Interviewer: The target is 6-carboxy-5,6,7,8-tetrahydropterin synthase from Chromatiaceae.

Target sequence: MAWRVGSSRGGRTHPRRTGGGHERRFGLAEQTLTRIEISKDYLNFSAGHFTIFSATERENLHGHNFQVRCAVTAAVGPNGLAFDYVELKQVLKALCDTFDEQLLLPELSPYLRLERQQGQVVALFADERMTFLERDVLLLPIRNVTIEELAPLLLERLRDRPELADMRLQRIELGVSSGSGQWAVASSGPPQIGS

Starting nanobody, numbered sequentially along the chain: EVQLVESGGGLVQPGGSLRLSCAASGVDVSNYVGGWFRQAPGKGREFVATHSGAGSGGRTNYADSVKGRFTISRDNAGNSVYLQMNSLRAEDTAVYYCLFLRLVAKVSEGGYSYWGQGTQVTVSS

The two are predicted to dock like this:
Amino acid sequence: MAWRVGSSRGGRTHPRRTGGGHERRFGLAEQTLTRIEISKDYLNFSAGHFTIFSATERENLHGHNFQVRCAVTAAVGPNGLAFDYVELKQVLKALCDTFDEQLLLPELSPYLRLERQQGQVVALFADERMTFLERDVLLLPIRNVTIEELAPLLLERLRDRPELADMRLQRIELGVSSGSGQWAVASSGPPQIGS
Amino acid sequence: EVQLVESGGGLVQPGGSLRLSCAASGVDVSNYVGGWFRQAPGKGREFVATHSGAGSGGRTNYADSVKGRFTISRDNAGNSVYLQMNSLRAEDTAVYYCLFLRLVAKVSEGGYSYWGQGTQVTVSS
């Protein structure tokens, strides 16, 4: 049976006495918070990367089909609806598509230098030189391309989307997996849209 | 024309303090990741600190070598980034570069990254 929220508002911090009725005035309407998980097969991206371990050690270039999932916490409104699920799914898919079919490189790595040269991205690691076409590369403002750094990056990008402002989300959780059964989850409170 | 203007470098004694400033003009970088790298003579470029740009409550990250001594911040508009450097040591001697980065769909579109020309910090007796 559906959620019912009666109108209520019991001011309590007021100094003593009001016109006293025996009818109880409800306080502020209590809202049940519901956590809604979104995990769709199409929320993924295929990307190349390598993890950097030190000034002299990194993985070979390889790829994953990274999976993305999202959970949001919101109050359910008087009509039994929290927010537009279709719009949130569309935003999540657009976010995933930004990363799809790209080589992901970390602009903030202390060990990898990235230079642009005549339509190419040159990556320098120790004595190694790797050259890629600009169209194949996505440069990320993170230190290492790991799920631990991708999750908060994607969460920040999601929270910046103006579509979320109308959803009144109390908490947003975003998970990233590289397909090995491990998930990195980043979370934050309500989205803050710049004014 | 986009410009990054760095200031606040100089000569300082060990244990002293400096405050670096970097102001962007000609572009709105309020939603960019802002930050600092440094390069000592004969060494590679080293990450120092970043600020995510989501206002004064933005996410910060620091290199282990500077945690607890350096603090990154931004002005309210987000077009300037600051690095407060306390308890300076000789190994902090370097040219400090400010930067602003954002994620773009295509690297070739420009406006992805901006780097300053650097300001010298020298820590010596």

Designer: All structures and binding outcomes here come from computation, not measurement.

Interviewer: What does V107T, in the binder's CDR3, do?

Designer: It is predicted to be harmful. Threonine swaps a methyl for a hydroxyl, but neither version has a reliable pose, so contacts cannot explain the result. The starting design remains the reference.

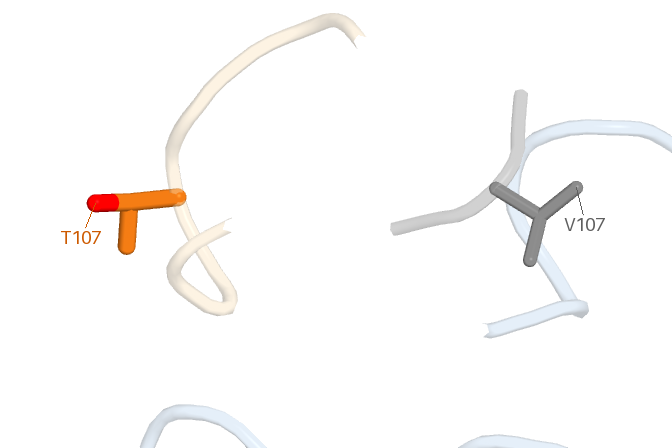
V107T, with the old binder overlaid on the new pose and no target residue near enough to draw; close-ups show old side chains gray, new ones orange and target residues blue. Only one of the repeated predictions is pictured each time, with dashes for its possible hydrogen bonds; the text counts only contacts that most of the models share.

Interviewer: And T50L in CDR2 with L99M in CDR3?

Designer: T50L+L99M is also predicted to be harmful and is dropped. The placement stays uncertain, leaving no contacts to interpret.

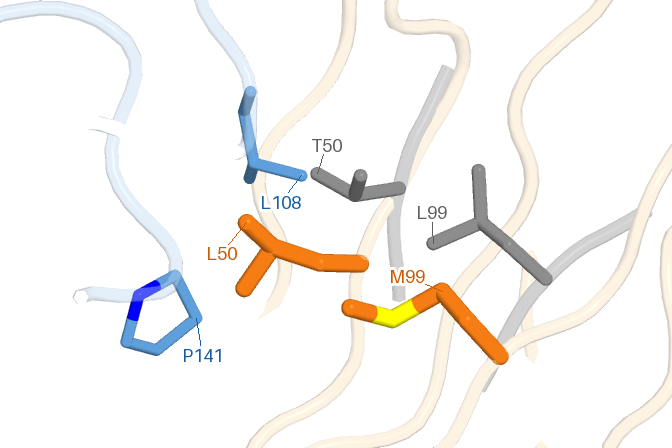
T50L+L99M with target L108 and P141.

Interviewer: What about Y112W in CDR3?

Designer: This mutation is predicted to be helpful, and the design becomes the reference. A credible pose appears, with tryptophan against target L114, E115, R116, V121 and L139. Its larger ring probably covers the hydrophobic side chains there better than tyrosine can.

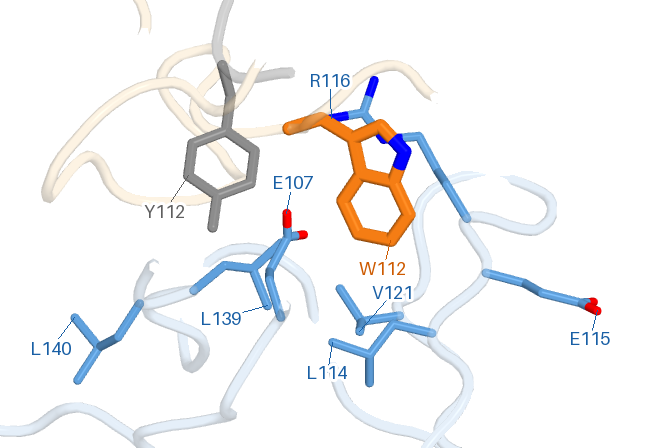
Y112W with target residues including L114, R116, V121 and L139.

Interviewer: How does S56D+W112Q fare?

Designer: It is predicted to be very harmful, so the reference stands. The pose becomes unreliable. Glutamine removes the ring just gained, while aspartate puts a negative charge in CDR2 where serine grazed target D160. Either could be responsible.

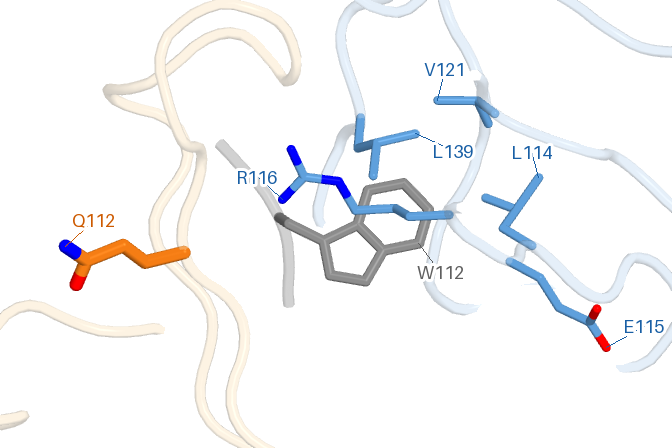
W112Q with target L114, E115, R116, V121 and L139.

Interviewer: And S56K+G111I?

Designer: That pair is predicted to be very harmful too, and is discarded. No dependable pose remains. Lysine might seem suited to target D160, but CDR3's G111 sat at the edge of target L139, where isoleucine may crowd the loop. Their effects cannot be separated.

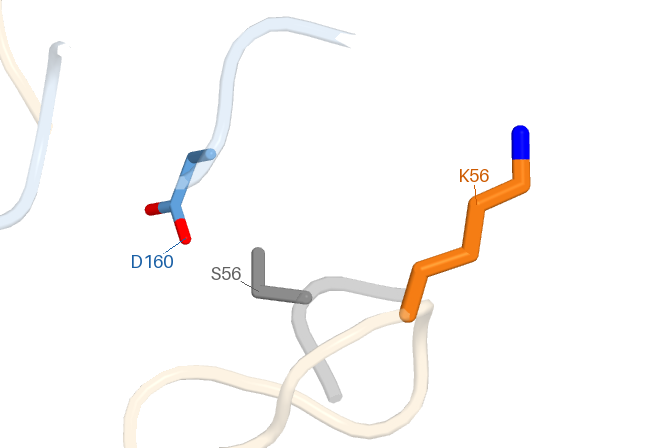
S56K overlaid on the earlier design's pose, with target D160.

Interviewer: What happens with K106F in CDR3?

Designer: On its own it is predicted to be severely harmful, and lysine stays. K106 rested against target Q102, whereas the phenylalanine design has no settled placement. A long, flexible chain with a polar tip may suit this spot better than a rigid ring.

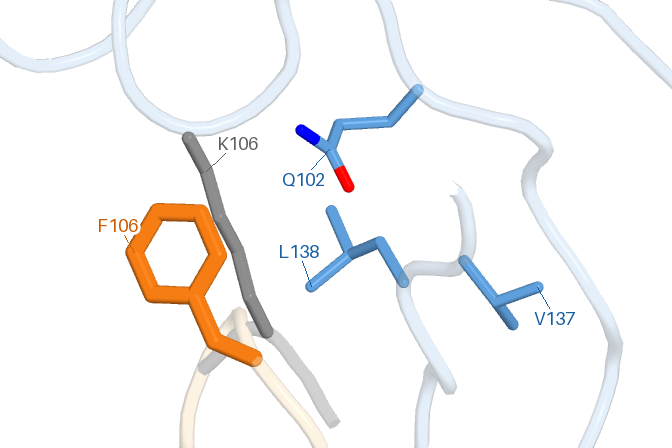
K106F with target Q102, V137 and L138.

Interviewer: And R102Y, in the same loop?

Designer: It is predicted to be harmless, with no real gain, so the reference is unchanged. Arginine only brushed target L139, and tyrosine makes no lasting contact, suggesting neither contributes much. Binder S56 picks up a hydrogen bond to target E156.

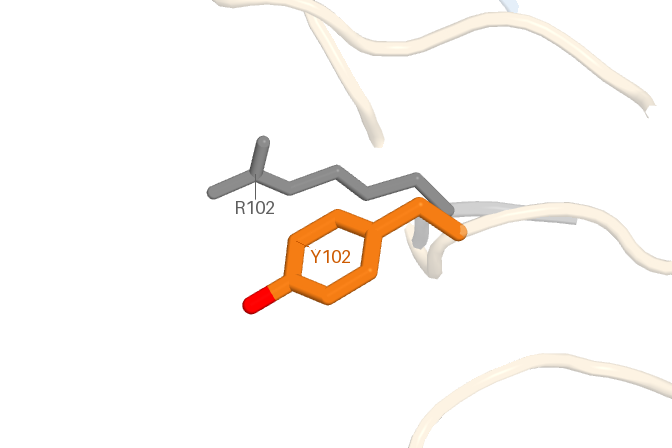
R102Y, with no target residue near enough to draw.

Interviewer: What about R59Q+K106V?

Designer: The combination is predicted to be strongly harmful and is set aside. With no trustworthy pose, CDR2's salt bridge from R59 to target E156 is gone, as is K106's contact with target Q102. Neither mutation can be singled out.

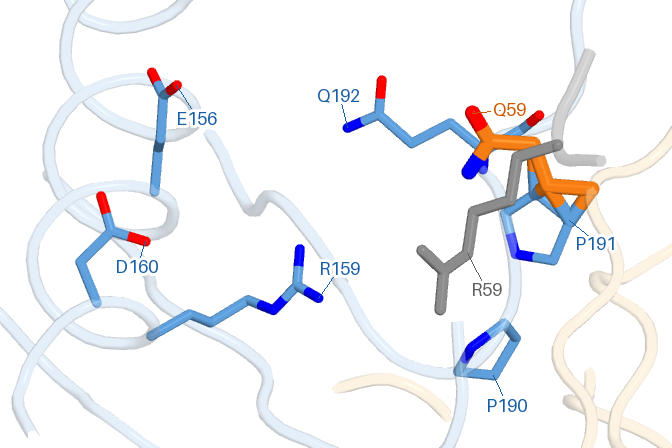
R59Q with target residues including E156, R159 and D160.

Interviewer: How does V107P do?

Designer: It is predicted to be helpful and joins the reference. Proline keeps valine's packing against target V121, E134, V137 and L139, but loses the backbone hydrogen bond to V137. Binder A105 gains a backbone bond with target L139, and K106 now hydrogen-bonds to target Q102 and the R135 backbone instead of packing on Q102. Binder L103 leaves target P141. Proline may stiffen CDR3 in a shape that fits.

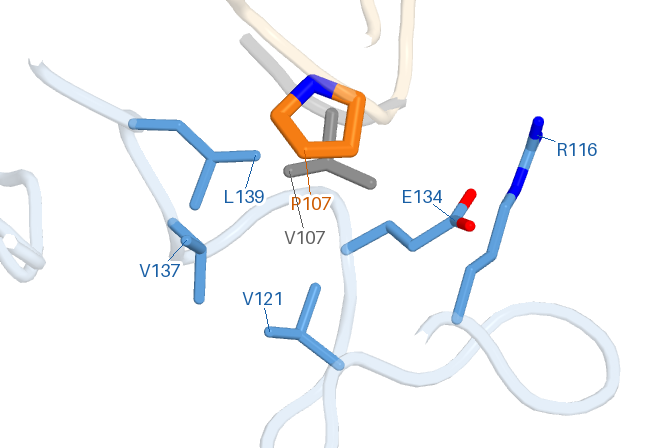
V107P with target R116, V121, E134, V137 and L139.

Interviewer: And G55L+R59W, both in CDR2?

Designer: Together they are predicted to be harmless, but no better, and are not kept. Leucine, like glycine, hardly reaches target D160. Tryptophan replaces the salt bridge to target E156 with a hydrogen bond and packing, while binder S56 gains a backbone bond to target R159. These contacts may compensate for the lost charge.

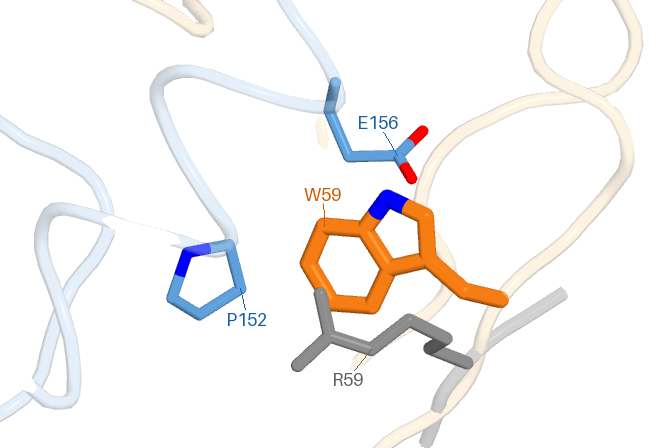
R59W with target P152 and E156.

Interviewer: What does N31R+G55R do?

Designer: This design is predicted to be helpful and becomes the reference. R55 extends where glycine scarcely reached, lying against target D160 and hydrogen-bonding to its backbone. Position 31, in CDR1, has no stable contact before or after. R55 looks the likelier contributor, though both add positive charge that may suit this acidic patch.

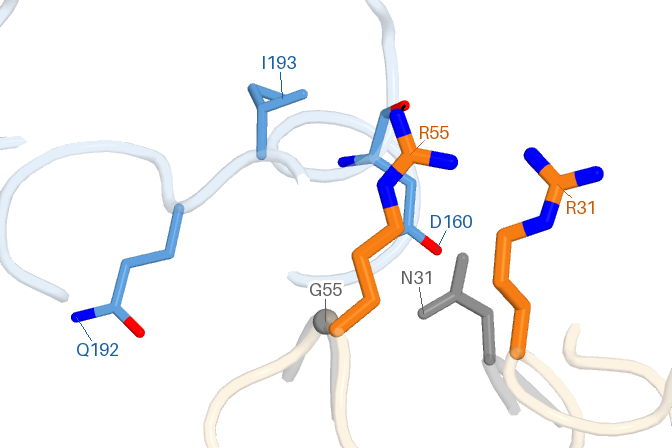
N31R+G55R with target D160, Q192 and I193.

Interviewer: And S52K in CDR2 with L103K in CDR3?

Designer: S52K+L103K is predicted to be very harmful and is rejected. The pose is no longer dependable. Serine only skimmed target E156, but leucine packed against E156 and R157. Lysine at 103 may spoil that packing and repel target R157, although the pair leaves the cause open.

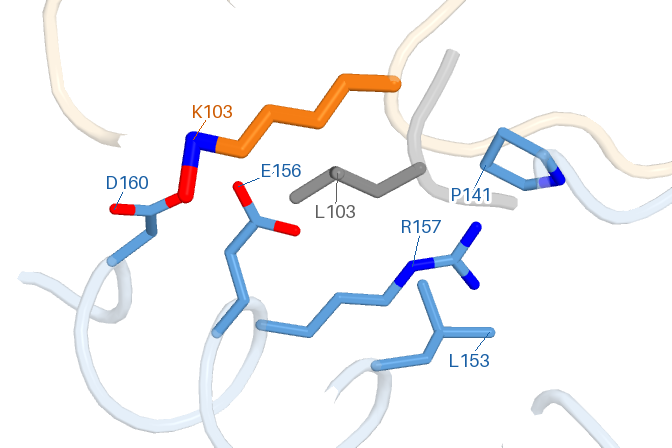
L103K with target P141, L153, E156, R157 and D160.

Interviewer: What about D28T+S52R?

Designer: It is predicted to be helpful, and both mutations carry forward. Unlike serine, R52 packs and forms a salt bridge with target E156, and hydrogen-bonds to the target's P141 backbone. Binder R55 adds a salt bridge to target D160 and a backbone bond to R159, while binder S56 loses its bond to D160 and P107 leaves target V137. CDR1's position 28 stays out of steady contact, so R52 is the more plausible cause.

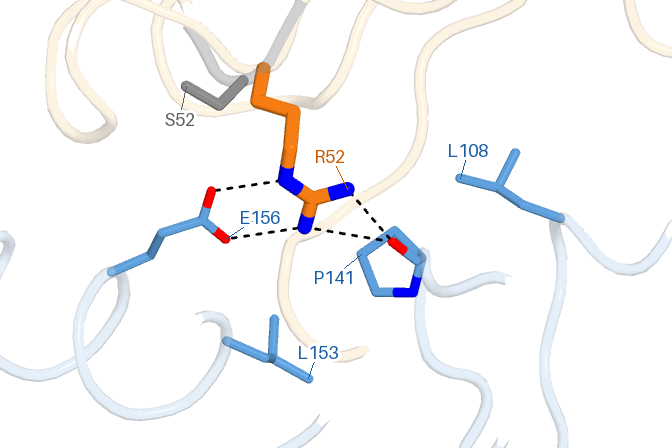
S52R with target L108, P141, L153 and E156.

Interviewer: How does R52F+R102P+S113G fare?

Designer: The trio is predicted to be very helpful, giving a new reference. F52 keeps the packing against target E156 but gives up arginine's polar bonds. In CDR3, P102 still grazes target P141 but no longer E107, and G113 loses serine's hydrogen bond to E107. Meanwhile the binder's framework engages: F37 meets target S109, R45 bonds to its backbone, and F47 meets target L108. The binder may settle closer to that loop, but no single mutation can take the credit.

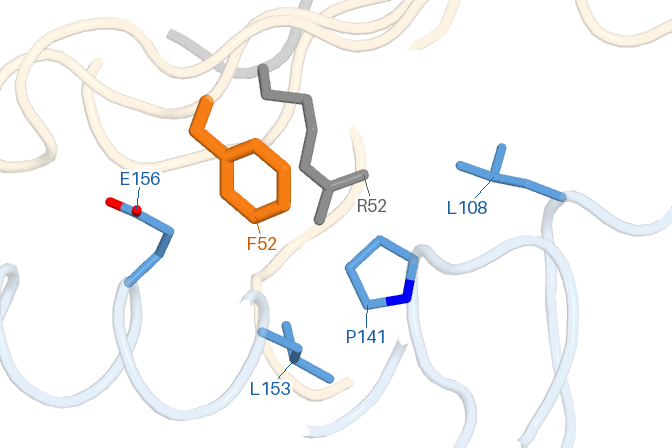
R52F with target L108, P141, L153 and E156.

Interviewer: And L99M+K106V?

Designer: That is predicted to be very harmful, so the reference holds. Methionine largely loses leucine's packing against target L108, while valine still contacts target L138 as lysine did. Binder F37 and R45 release target S109, and R55 loses its bond to the D160 backbone. Both mutations have appeared in other unfavorable pairs, so either may matter.

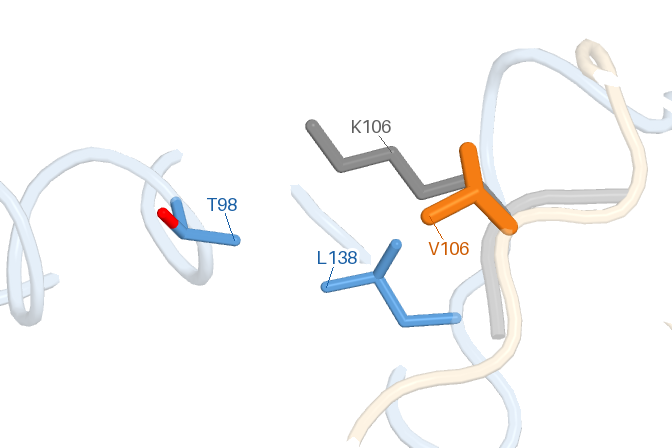
K106V with target T98 and L138.

Interviewer: What does S108T, in CDR3, do?

Designer: It is predicted to be harmful and is not adopted. Threonine lies against target E134 and R135 just as serine does, and binder P107 regains target V137. Yet the same F37, R45 and R55 contacts disappear. The extra methyl may nudge the whole binder.

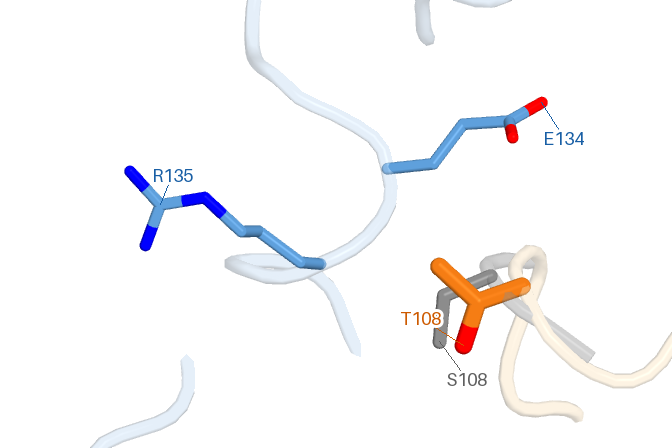
S108T with target E134 and R135.

Interviewer: And F52L?

Designer: This too is predicted to be harmful, and phenylalanine stays. Leucine still packs against target E156, and binder R31 gains contact with target D160. However, binder F37 leaves target S109, R55 and S56 lose hydrogen bonds to target D160 and E156, and R55 approaches the like-charged target R159. The broader ring may hold CDR2 in better position.

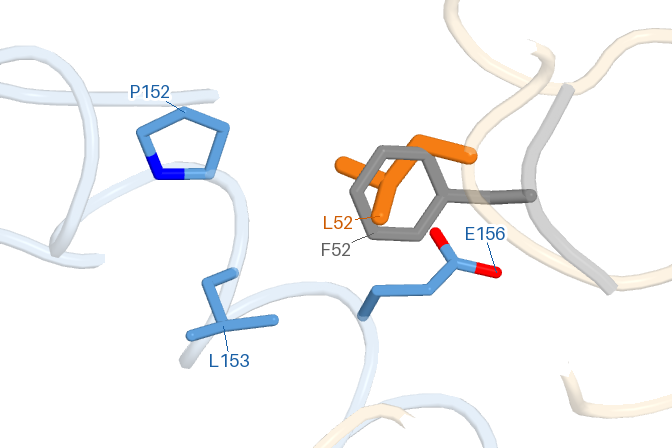
F52L with target P152, L153 and E156.

Interviewer: Which design comes out best?

Designer: The one carrying D28T+N31R+S52F+G55R+R102P+V107P+Y112W+S113G. It is predicted to bind far better than the start, with a confidently modelled interface.

Its sequence: EVQLVESGGGLVQPGGSLRLSCAASGVTVSRYVGGWFRQAPGKGREFVATHFGARSGGRTNYADSVKGRFTISRDNAGNSVYLQMNSLRAEDTAVYYCLFLPLVAKPSEGGWGYWGQGTQVTVSS

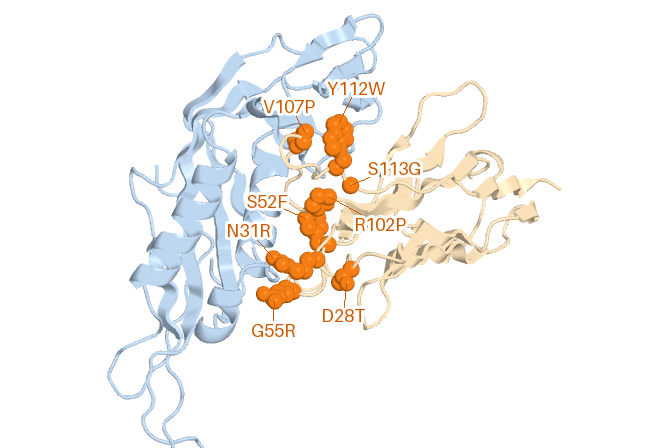
The final complex, with the target pale blue, the binder pale orange and side chains that differ from the start as orange spheres.

Interviewer: What does this target want from a binder?

Designer: The predictions favor a CDR3 that covers the target's hydrophobic strands: a large aromatic at 112 against target L114, V121 and L139, proline at 107, and small serine at 108. Binder A105 pairs its backbone with target L139, and V104 packs against target F99, L138 and L140.

Along the helix bearing target E156 and D160, they favor phenylalanine over leucine at binder position 52, with polar partners nearby. R59 and R31 form salt bridges to E156 and D160 respectively, and R55 and S56 supply hydrogen bonds. The target's L108 to P110 loop takes hydrophobic packing from binder L99, L101, F37 and F47, plus backbone bonding from R45.

They disfavor phenylalanine at binder position 106 and threonine at 107 or 108. With less certainty, since these mutations come in pairs, they also argue against a charge at 56, lysine at 103, bulk at 111, methionine at 99, valine at 106 and losing the ring at 112.